# Redesigning a minibinder for an AraC family regulator

The target was an AraC family transcriptional regulator from Pseudomonadota, possibly a single domain of it.

Target sequence: MTNKPSEQASRAEYARRINRVLNYIDAHLDQPLDGAHMADIANFSRFHFHRIFAAWMGETLGSYAQRRRLEKAAFRLSCGSKETVLETALATGFQSGEAFARAFKLKFGCTPSAWRSTTLERLKTQAATIGQPPGSQQSNPDQVSAISIRQTHARSANLRALVT

Starting binder: NEYPISSYSELILFIGLAVVIAKIIKKKLKKNDKEADKIALKALLKFLEKIKKRVTNPDPKEVVEALIEKVKEAIKKGLSFKEVLKEFMDFM

Backbone model:
């Protein structure tokens, strides 16, 4: 069974309309999101919008927004931001540091503070390696690569990359 | 180690590390800010290229490729390291 050209064109249009919604969400993550408004932006029926979004994305609109908030927060924490954990939580749309920490741990398997510390631990490992004479040390546990953080996001990350 | 990067969560961590290392390189330079920014951005570019080689999935790879292009354009335009970091935070 093969797709007709008109069906492929319809899928491309839906992709563009969904991309408009994703761009809006990512630009407004620090605010409450209005599903009816987003349906209007992309010319979707308000009645069908949430089902269309979930079917296309493989996750609900609310789940997408939460995931994106957590992903942006994780990057801020990893990149040596001067923000506190609380400031990061508020900047990415969470109501409290407590709610942020719970959601973050559920997604990433560790606390926001532990996530930040992973970056510092890697810097210590790099500094120790650079400052060590060759062949002077026993095995070093700091040679552990990236933390075992399970992938949780779907194809939506690819759509986001393409629109920026 | 050659552990492949196969998730966006892992990619976030490695890109964040690359940024911090580039910041440290910039801080250790005893040059004017423009020269230090250019050197730090070139170091960041090298780190991103290494991260790209470890990415096995096309979705995370496209993210790294977009960031690489942003850094290349920033070097060409003479943008500051701070401006590039802001672009990264908006993109990610």
């Amino acid at each position: 069974m093969t797709n007709k050209p008109s069906e492929q064109a319809s899928r491309a249009e839906y992709a563009r309309r969904i991309n408009r919604v994703l761009n809006y969400i990512d630009a407004h993550l620090d605010q409450p999101l209005d599903g009816a408004h987003m349906a209007d932006i992309a010319n979707f029926s308000r009645f069908h919008f949430h089902r269309i979004f979930a079917a296309w994305m493989g996750e609900t609109l609310g789940s997408y927004a939460q995931r994106r908030r957590l992903e942006k927060a994780a990057f801020r924490l990893s990149c040596g931001s001067k923000e506190t954990v609380l400031e990061t939580a508020l900047a990415t749309g969470f109501q409290s540091g407590e709610a942020f920490a719970r959601a973050f741990k559920l997604k990433f398997g560790c606390t926001p503070s532990a996530w930040r510390s992973t970056t510092l631990e890697r810097l210590k490992t790099q500094a120790a390696t650079i400052g060590q004479p060759p062949g002077s040390q026993q095995s070093n546990p700091d040679q552990v690569s990236a933390i075992s953080i399970r992938q949780t996001h779907a194809r939506s990350a690819n759509l986001r990359a393409l629109v920026t | 180690n050659e552990y492949p990067i196969s998730s966006y969560s892992e990619l976030i961590l490695f890109i964040g590390l690359a940024v911090v290392i580039a910041k440290i390189i910039k801080k250790k330079l005893k040059k004017n800010d423009k020269e230090a920014d250019k050197i730090a951005l070139k170091a960041l570019l090298k780190f991103l290229e290494k991260i790209k080689k470890r990415v096995t999935n096309p979705d995370p790879k496209e993210v790294v490729e977009a960031l690489i292009e942003k850094v290349k354009e920033a070097i060409k335009k003479g943008l500051s390291f701070k401006e590039v970091l802001k672009e990264f935070m908006d993109f990610m």

All structures and binding changes here reflect a computer model's assessment of each variant, and none was measured.

1. The first round paired S9P with E62S and came out ahead of the starting design in the prediction. In the binder's first helix, proline kept serine's contact with target F108, plausibly offering that aromatic ring a better nonpolar partner. The binder repositioned, and its third helix reached the target: S62 hydrogen-bonded to target N158, and D59 met target A154. Either change could have been responsible, and both were kept in the incumbent, the best design so far.

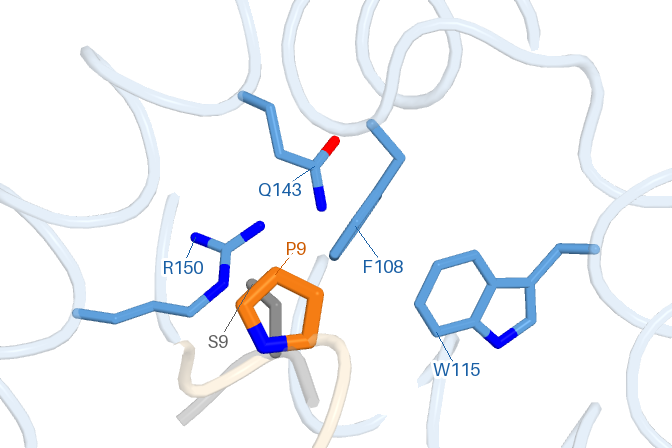
S9P near target F108 and W115, with the old binder laid onto the new pose, the old side chain gray, the new one orange and target residues blue. Only one of the repeated predictions is pictured each time, with dashes for its possible hydrogen bonds; the text counts only contacts that most of the models share.

2. Together, K23R, R54E and V63N were predicted to diminish binding. Binder K23 had hydrogen-bonded to the backbone of target loop residues C79 and G80, whereas arginine reached only C79. The other changes removed faint contacts with target Q126 and A157, and binder L85 slipped off C79. A looser hold on the loop may have contributed. The incumbent stayed.

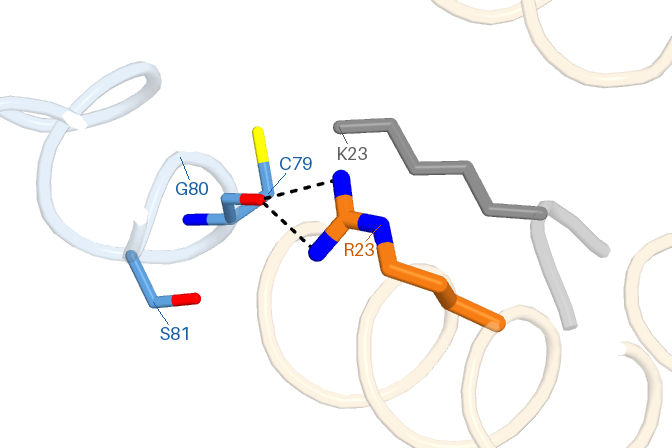
K23R beside target C79, G80 and S81.

3. R54K, L85N and F88P came out far behind in the prediction and were discarded. The model could not place this variant reliably, leaving only the old contacts to interpret. In the binder's fourth helix, L85 had rested against target C79 and F88 against target F75. Asparagine is polar and proline tends to break helices, so damage to this hydrophobic surface was a likely cause.

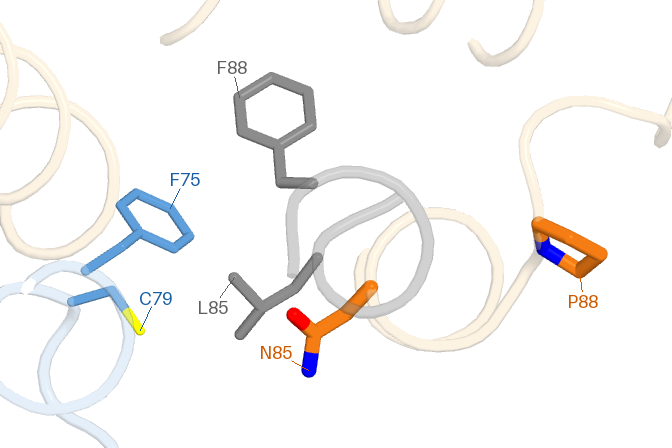
L85N and F88P near target F75 and C79, with the variant laid onto the earlier design's pose.

4. With L17K and M92L, predicted binding was reduced, and the incumbent held. Binder L17 had nestled against target R122 and L123; lysine instead hydrogen-bonded to the backbone of target R116 and T118. Leucine at the binder's tip preserved methionine's contacts with target R68 and F75. That made lost hydrophobic packing at position 17 the likelier explanation, though neither change was tested alone.

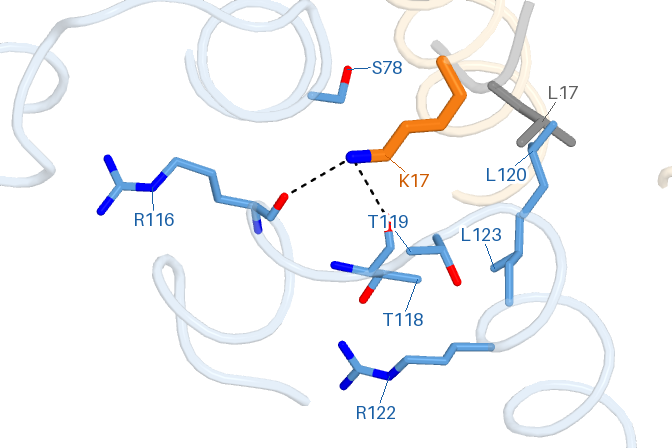
L17K among target R116, T118, R122 and L123.

5. The combination of F14Q, L17I and A66T was expected to enhance affinity. Isoleucine retained the packing against target R122 and L123 and added Q126, which binder position 14 now only grazed. As the binder resettled, its E10 formed a salt bridge with R122 and its V20 reached L123. Binder T66 made no lasting contact. The gain may have come from this overall rearrangement, and all three changes entered the incumbent.

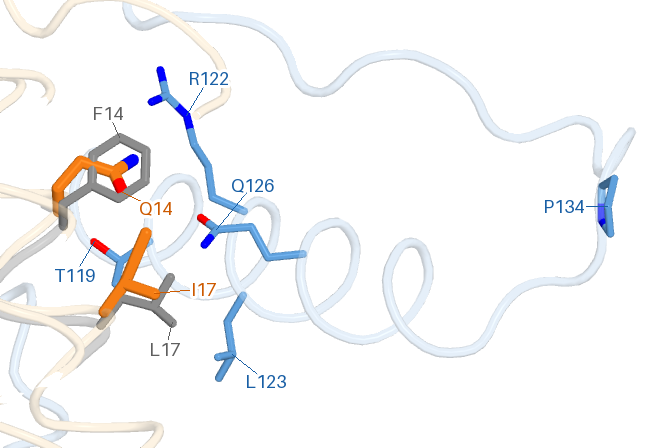
L17I and F14Q beside target R122, L123 and Q126.

6. L13F and F91S were predicted to diminish binding sharply, and neither was kept. Phenylalanine at binder position 13 added target T118 and R122 to leucine's partners, W115 and T119. However, binder position 91 lost its backbone hydrogen bond to target R68, and binder I12 lost one to target S78. The rigid ring may have nudged the helix out of place, although F91S could also have done the harm.

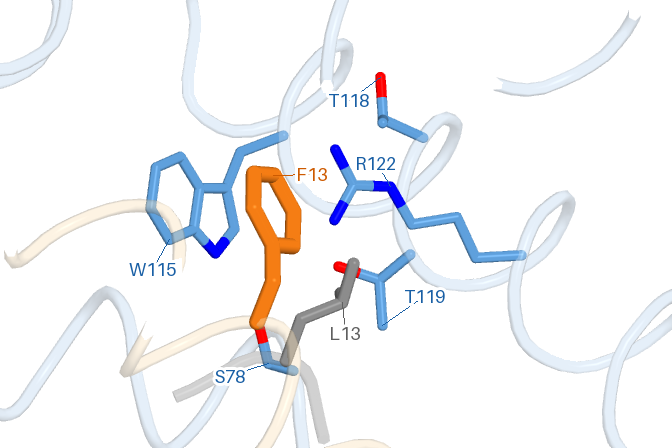
L13F among target W115, T118, T119 and R122.

7. S6D, S7N and V20T left predicted binding essentially unchanged. The two binder loop residues only brushed the target around I149. Threonine exchanged valine's packing against target C79 and L123 for hydrogen bonds to the backbone of target S78, C79 and G80, while binder K23 lost its bond to G80. Gains and losses perhaps cancelled, and the incumbent remained.

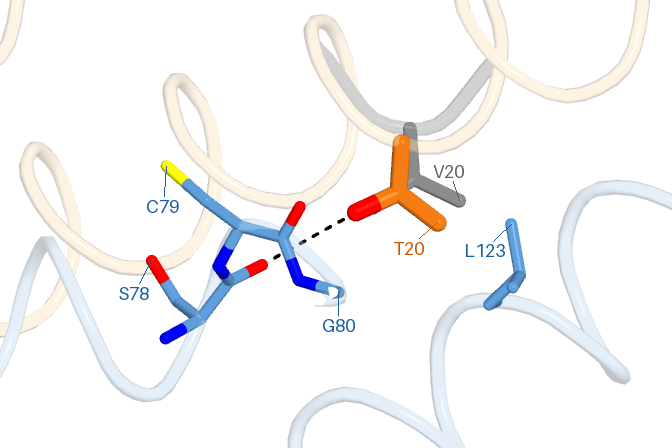
V20T near target S78, C79, G80 and L123.

8. A round combining Q14R and F88Q came out behind in the prediction. Where binder Q14 had made light contact, arginine put a positive charge near target R122, probably causing repulsion. Binder Q88 still lay against target F75, but an amide is usually a poorer partner for that ring than another aromatic. Binder Y8 also lost target T152. Despite new contacts with target A154, the pair was dropped.

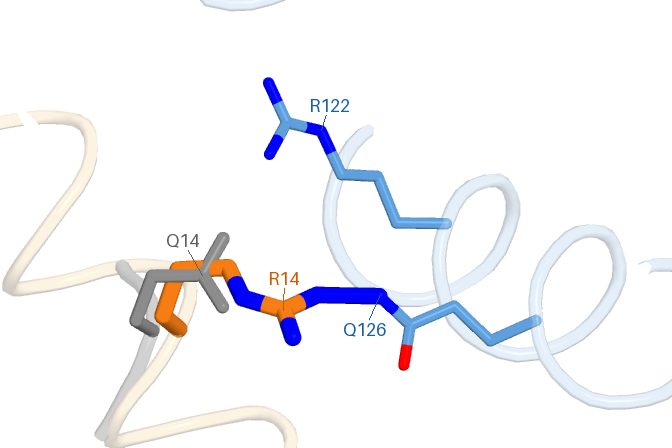
Q14R beside target R122 and Q126.

9. After Y8Q and V20M, expected affinity was about the same, so the incumbent stood. Methionine kept valine's contacts and extended to target G80, T119 and L120. Glutamine at binder position 8 held on to target E71 but gave up T152. The changes may have offset each other, or both positions may simply have been tolerant.

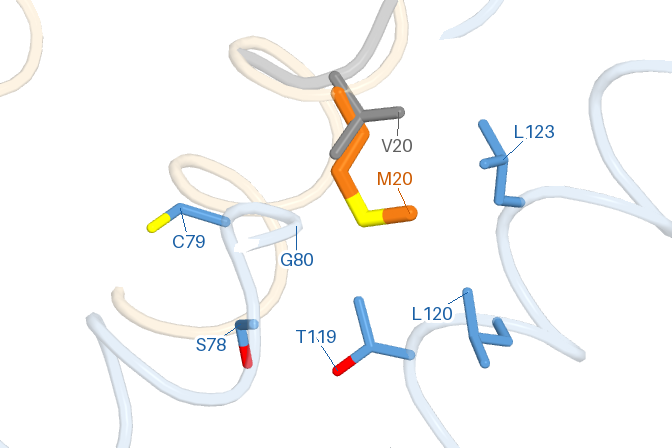
V20M among target C79, G80, T119, L120 and L123.

10. L13R and V20H were predicted to boost binding, and both joined the incumbent. Arginine preserved leucine's packing against target W115 and T119 while hydrogen-bonding to T119 and the W115 backbone. Its flexible stem and polar tip apparently suited this spot, even alongside the positive target R122. Histidine added target G80 to valine's contacts. Elsewhere, binder V19 gained target F75, while binder I12 lost target S78 and W115. Neither change could be credited alone.

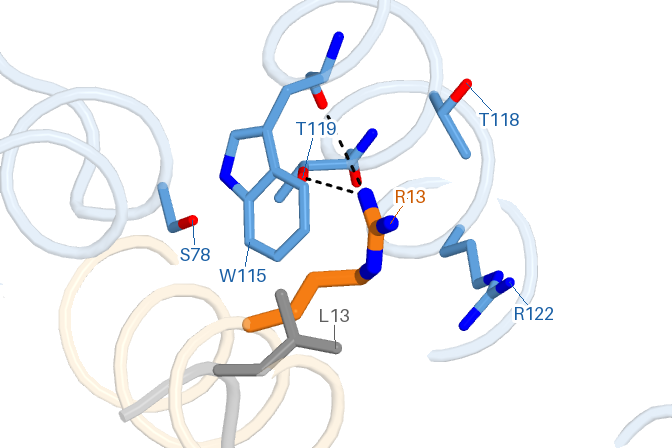
L13R beside target W115, T119 and R122.

11. I17L, K52Y and V63I came out roughly level in the prediction and were not adopted. Leucine touched the same target residues as isoleucine (T119, R122 and L123), suggesting that either medium-sized hydrophobic side chain would serve. Binder positions 52 and 63 had no consistent target partner before or after.

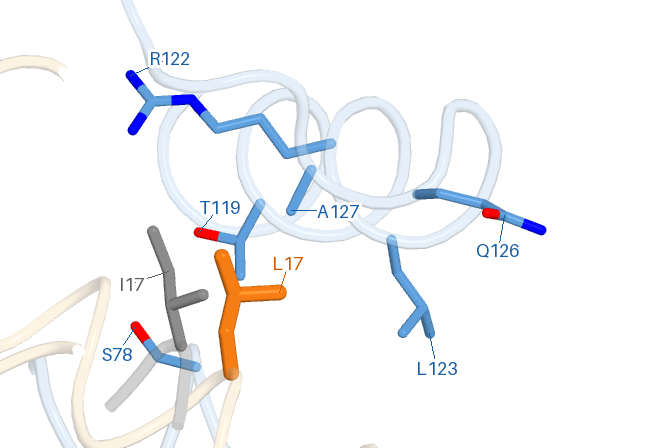
I17L against target T119, R122 and L123.

12. With G16A, I17A and M89G, predicted binding was greatly reduced, and the incumbent stayed. No dependable bound structure emerged, but each change had a plausible cost. Binder G16 had lain close to target F75, S78 and C79, where even a methyl group might crowd. Alanine shortened the side chain facing target L123, and glycine removed the one that had covered target F75 and R76.

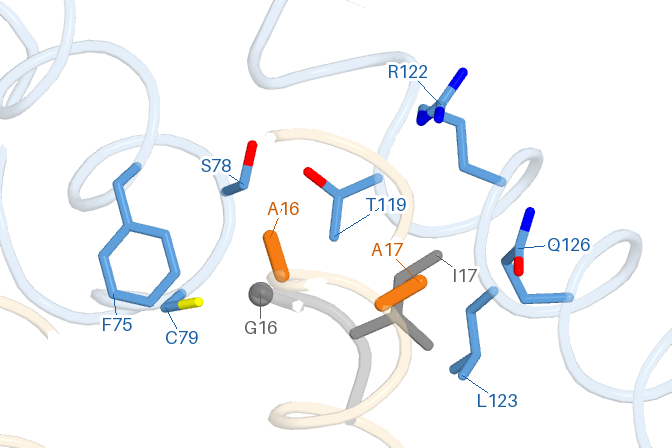
I17A and G16A near target F75, S78, C79, T119 and L123.

13. The pairing of I17W and D59M was expected to reduce affinity substantially and was set aside. Tryptophan kept isoleucine's partners, while binder position 59 moved from target I149 to S156. The binder shifted, breaking the hydrogen bond from its Q14 to target Q126 and parting its V19 from target F75. The bulky ring may have displaced the first helix, though D59M could have contributed.

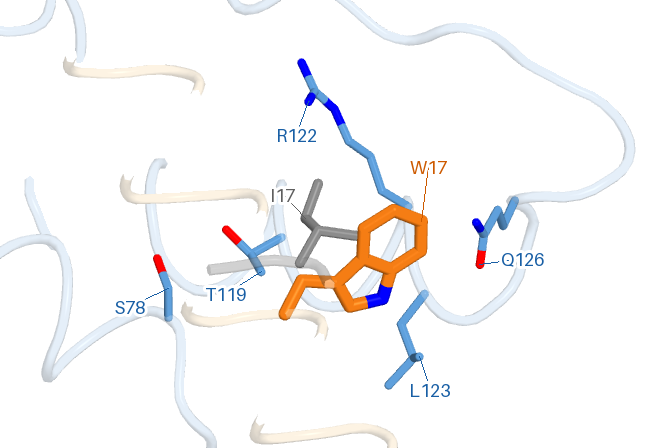
I17W among target T119, R122, L123 and Q126.

14. G16Q and P60M fell far behind the incumbent in the prediction, and the model found no trustworthy placement for the variant. Binder P60 had made no stable target contact, although it may have shaped the third helix. This was the second steep drop involving binder G16, suggesting little room for a side chain against target F75, S78 and C79. Neither change was retained.

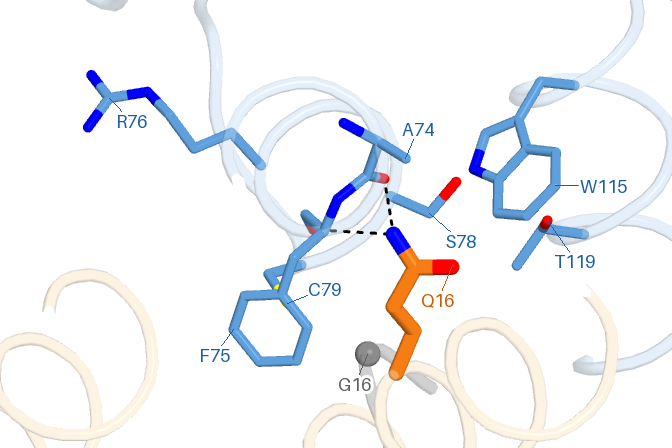
G16Q near target F75, S78, C79 and W115.

15. Predicted binding was effectively unchanged by S6D and K27L. Binder position 6 did not engage the target with either residue. Leucine removed the positive charge that binder K27 had held near target K82, but made no contact of its own. Any repulsion there was probably minor, and the incumbent carried on.

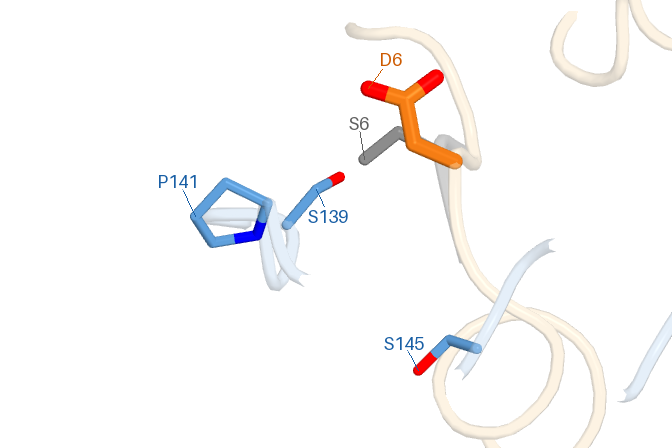
S6D with target S139, P141 and S145.

16. I15Q, S62R and M92Q were expected to leave affinity about where it was, and were not kept. Both glutamines still leaned on target F75, and binder R62 only skimmed target N158. Binder position 92 retained its backbone hydrogen bond to target R68 but lost the one to R155. Bonds from binder K23 to target G80 and binder M89 to target K72 also vanished. The contacts did not explain why these losses cost so little.

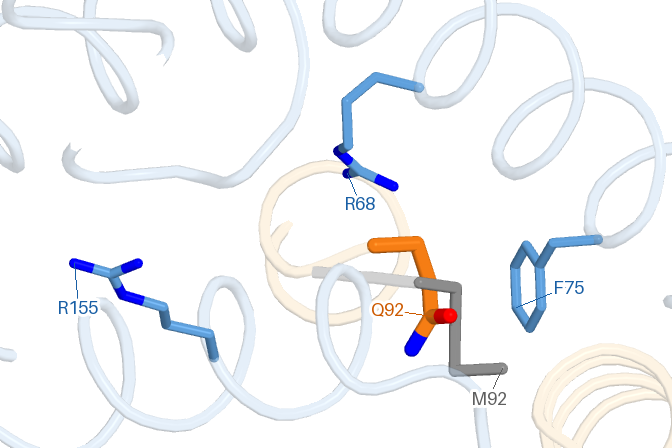
M92Q beside target R68, F75 and R155.

The best design overall was the incumbent from round 10, carrying S9P, L13R, F14Q, L17I, V20H, E62S and A66T. It came out far ahead of the start in the prediction, with a confidently modelled interface.

Final binder: NEYPISSYPELIRQIGIAVHIAKIIKKKLKKNDKEADKIALKALLKFLEKIKKRVTNPDPKSVVETLIEKVKEAIKKGLSFKEVLKEFMDFM

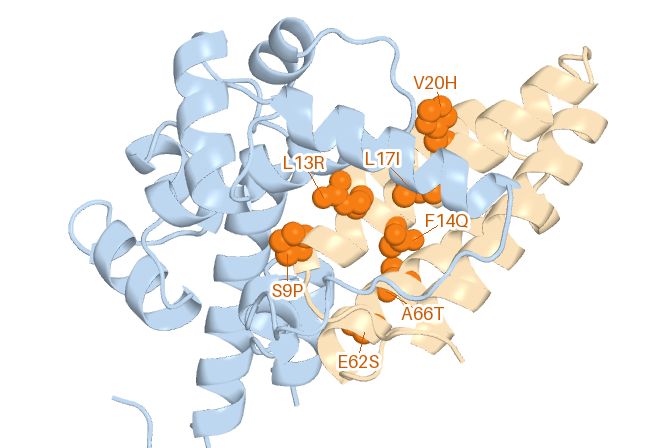
The whole final complex, with the target pale blue, the binder pale orange and side chains that differ from the start as orange spheres.

For this target, the predictions favored a closely fitting first helix with a largely nonpolar face. Binder P9 met target F108 and W115; binder I12, I15 and V19 gathered around target F75; and binder I17 and I21 covered target L123. Position 16 appeared to need glycine, and position 17 isoleucine or leucine. Position 20 was more accommodating, and position 15 also accepted glutamine.

Around that face, the predictions favored polar side chains with specific partners: binder E10 with target R122, R13 with target W115 and T119, Q14 with target Q126, and K23 with the target backbone at C79 and G80. On the fourth helix, hydrophobic F88 and M89 added cover for target F75, while the binder's last residues made backbone hydrogen bonds to target R68, K72 and R155.

The predictions argued against a side chain at binder position 16; lysine, alanine or tryptophan at 17; phenylalanine at 13; arginine at 14 or 23; and stripping hydrophobic residues from the fourth helix. Because every round combined changes, each of these preferences remains an inference.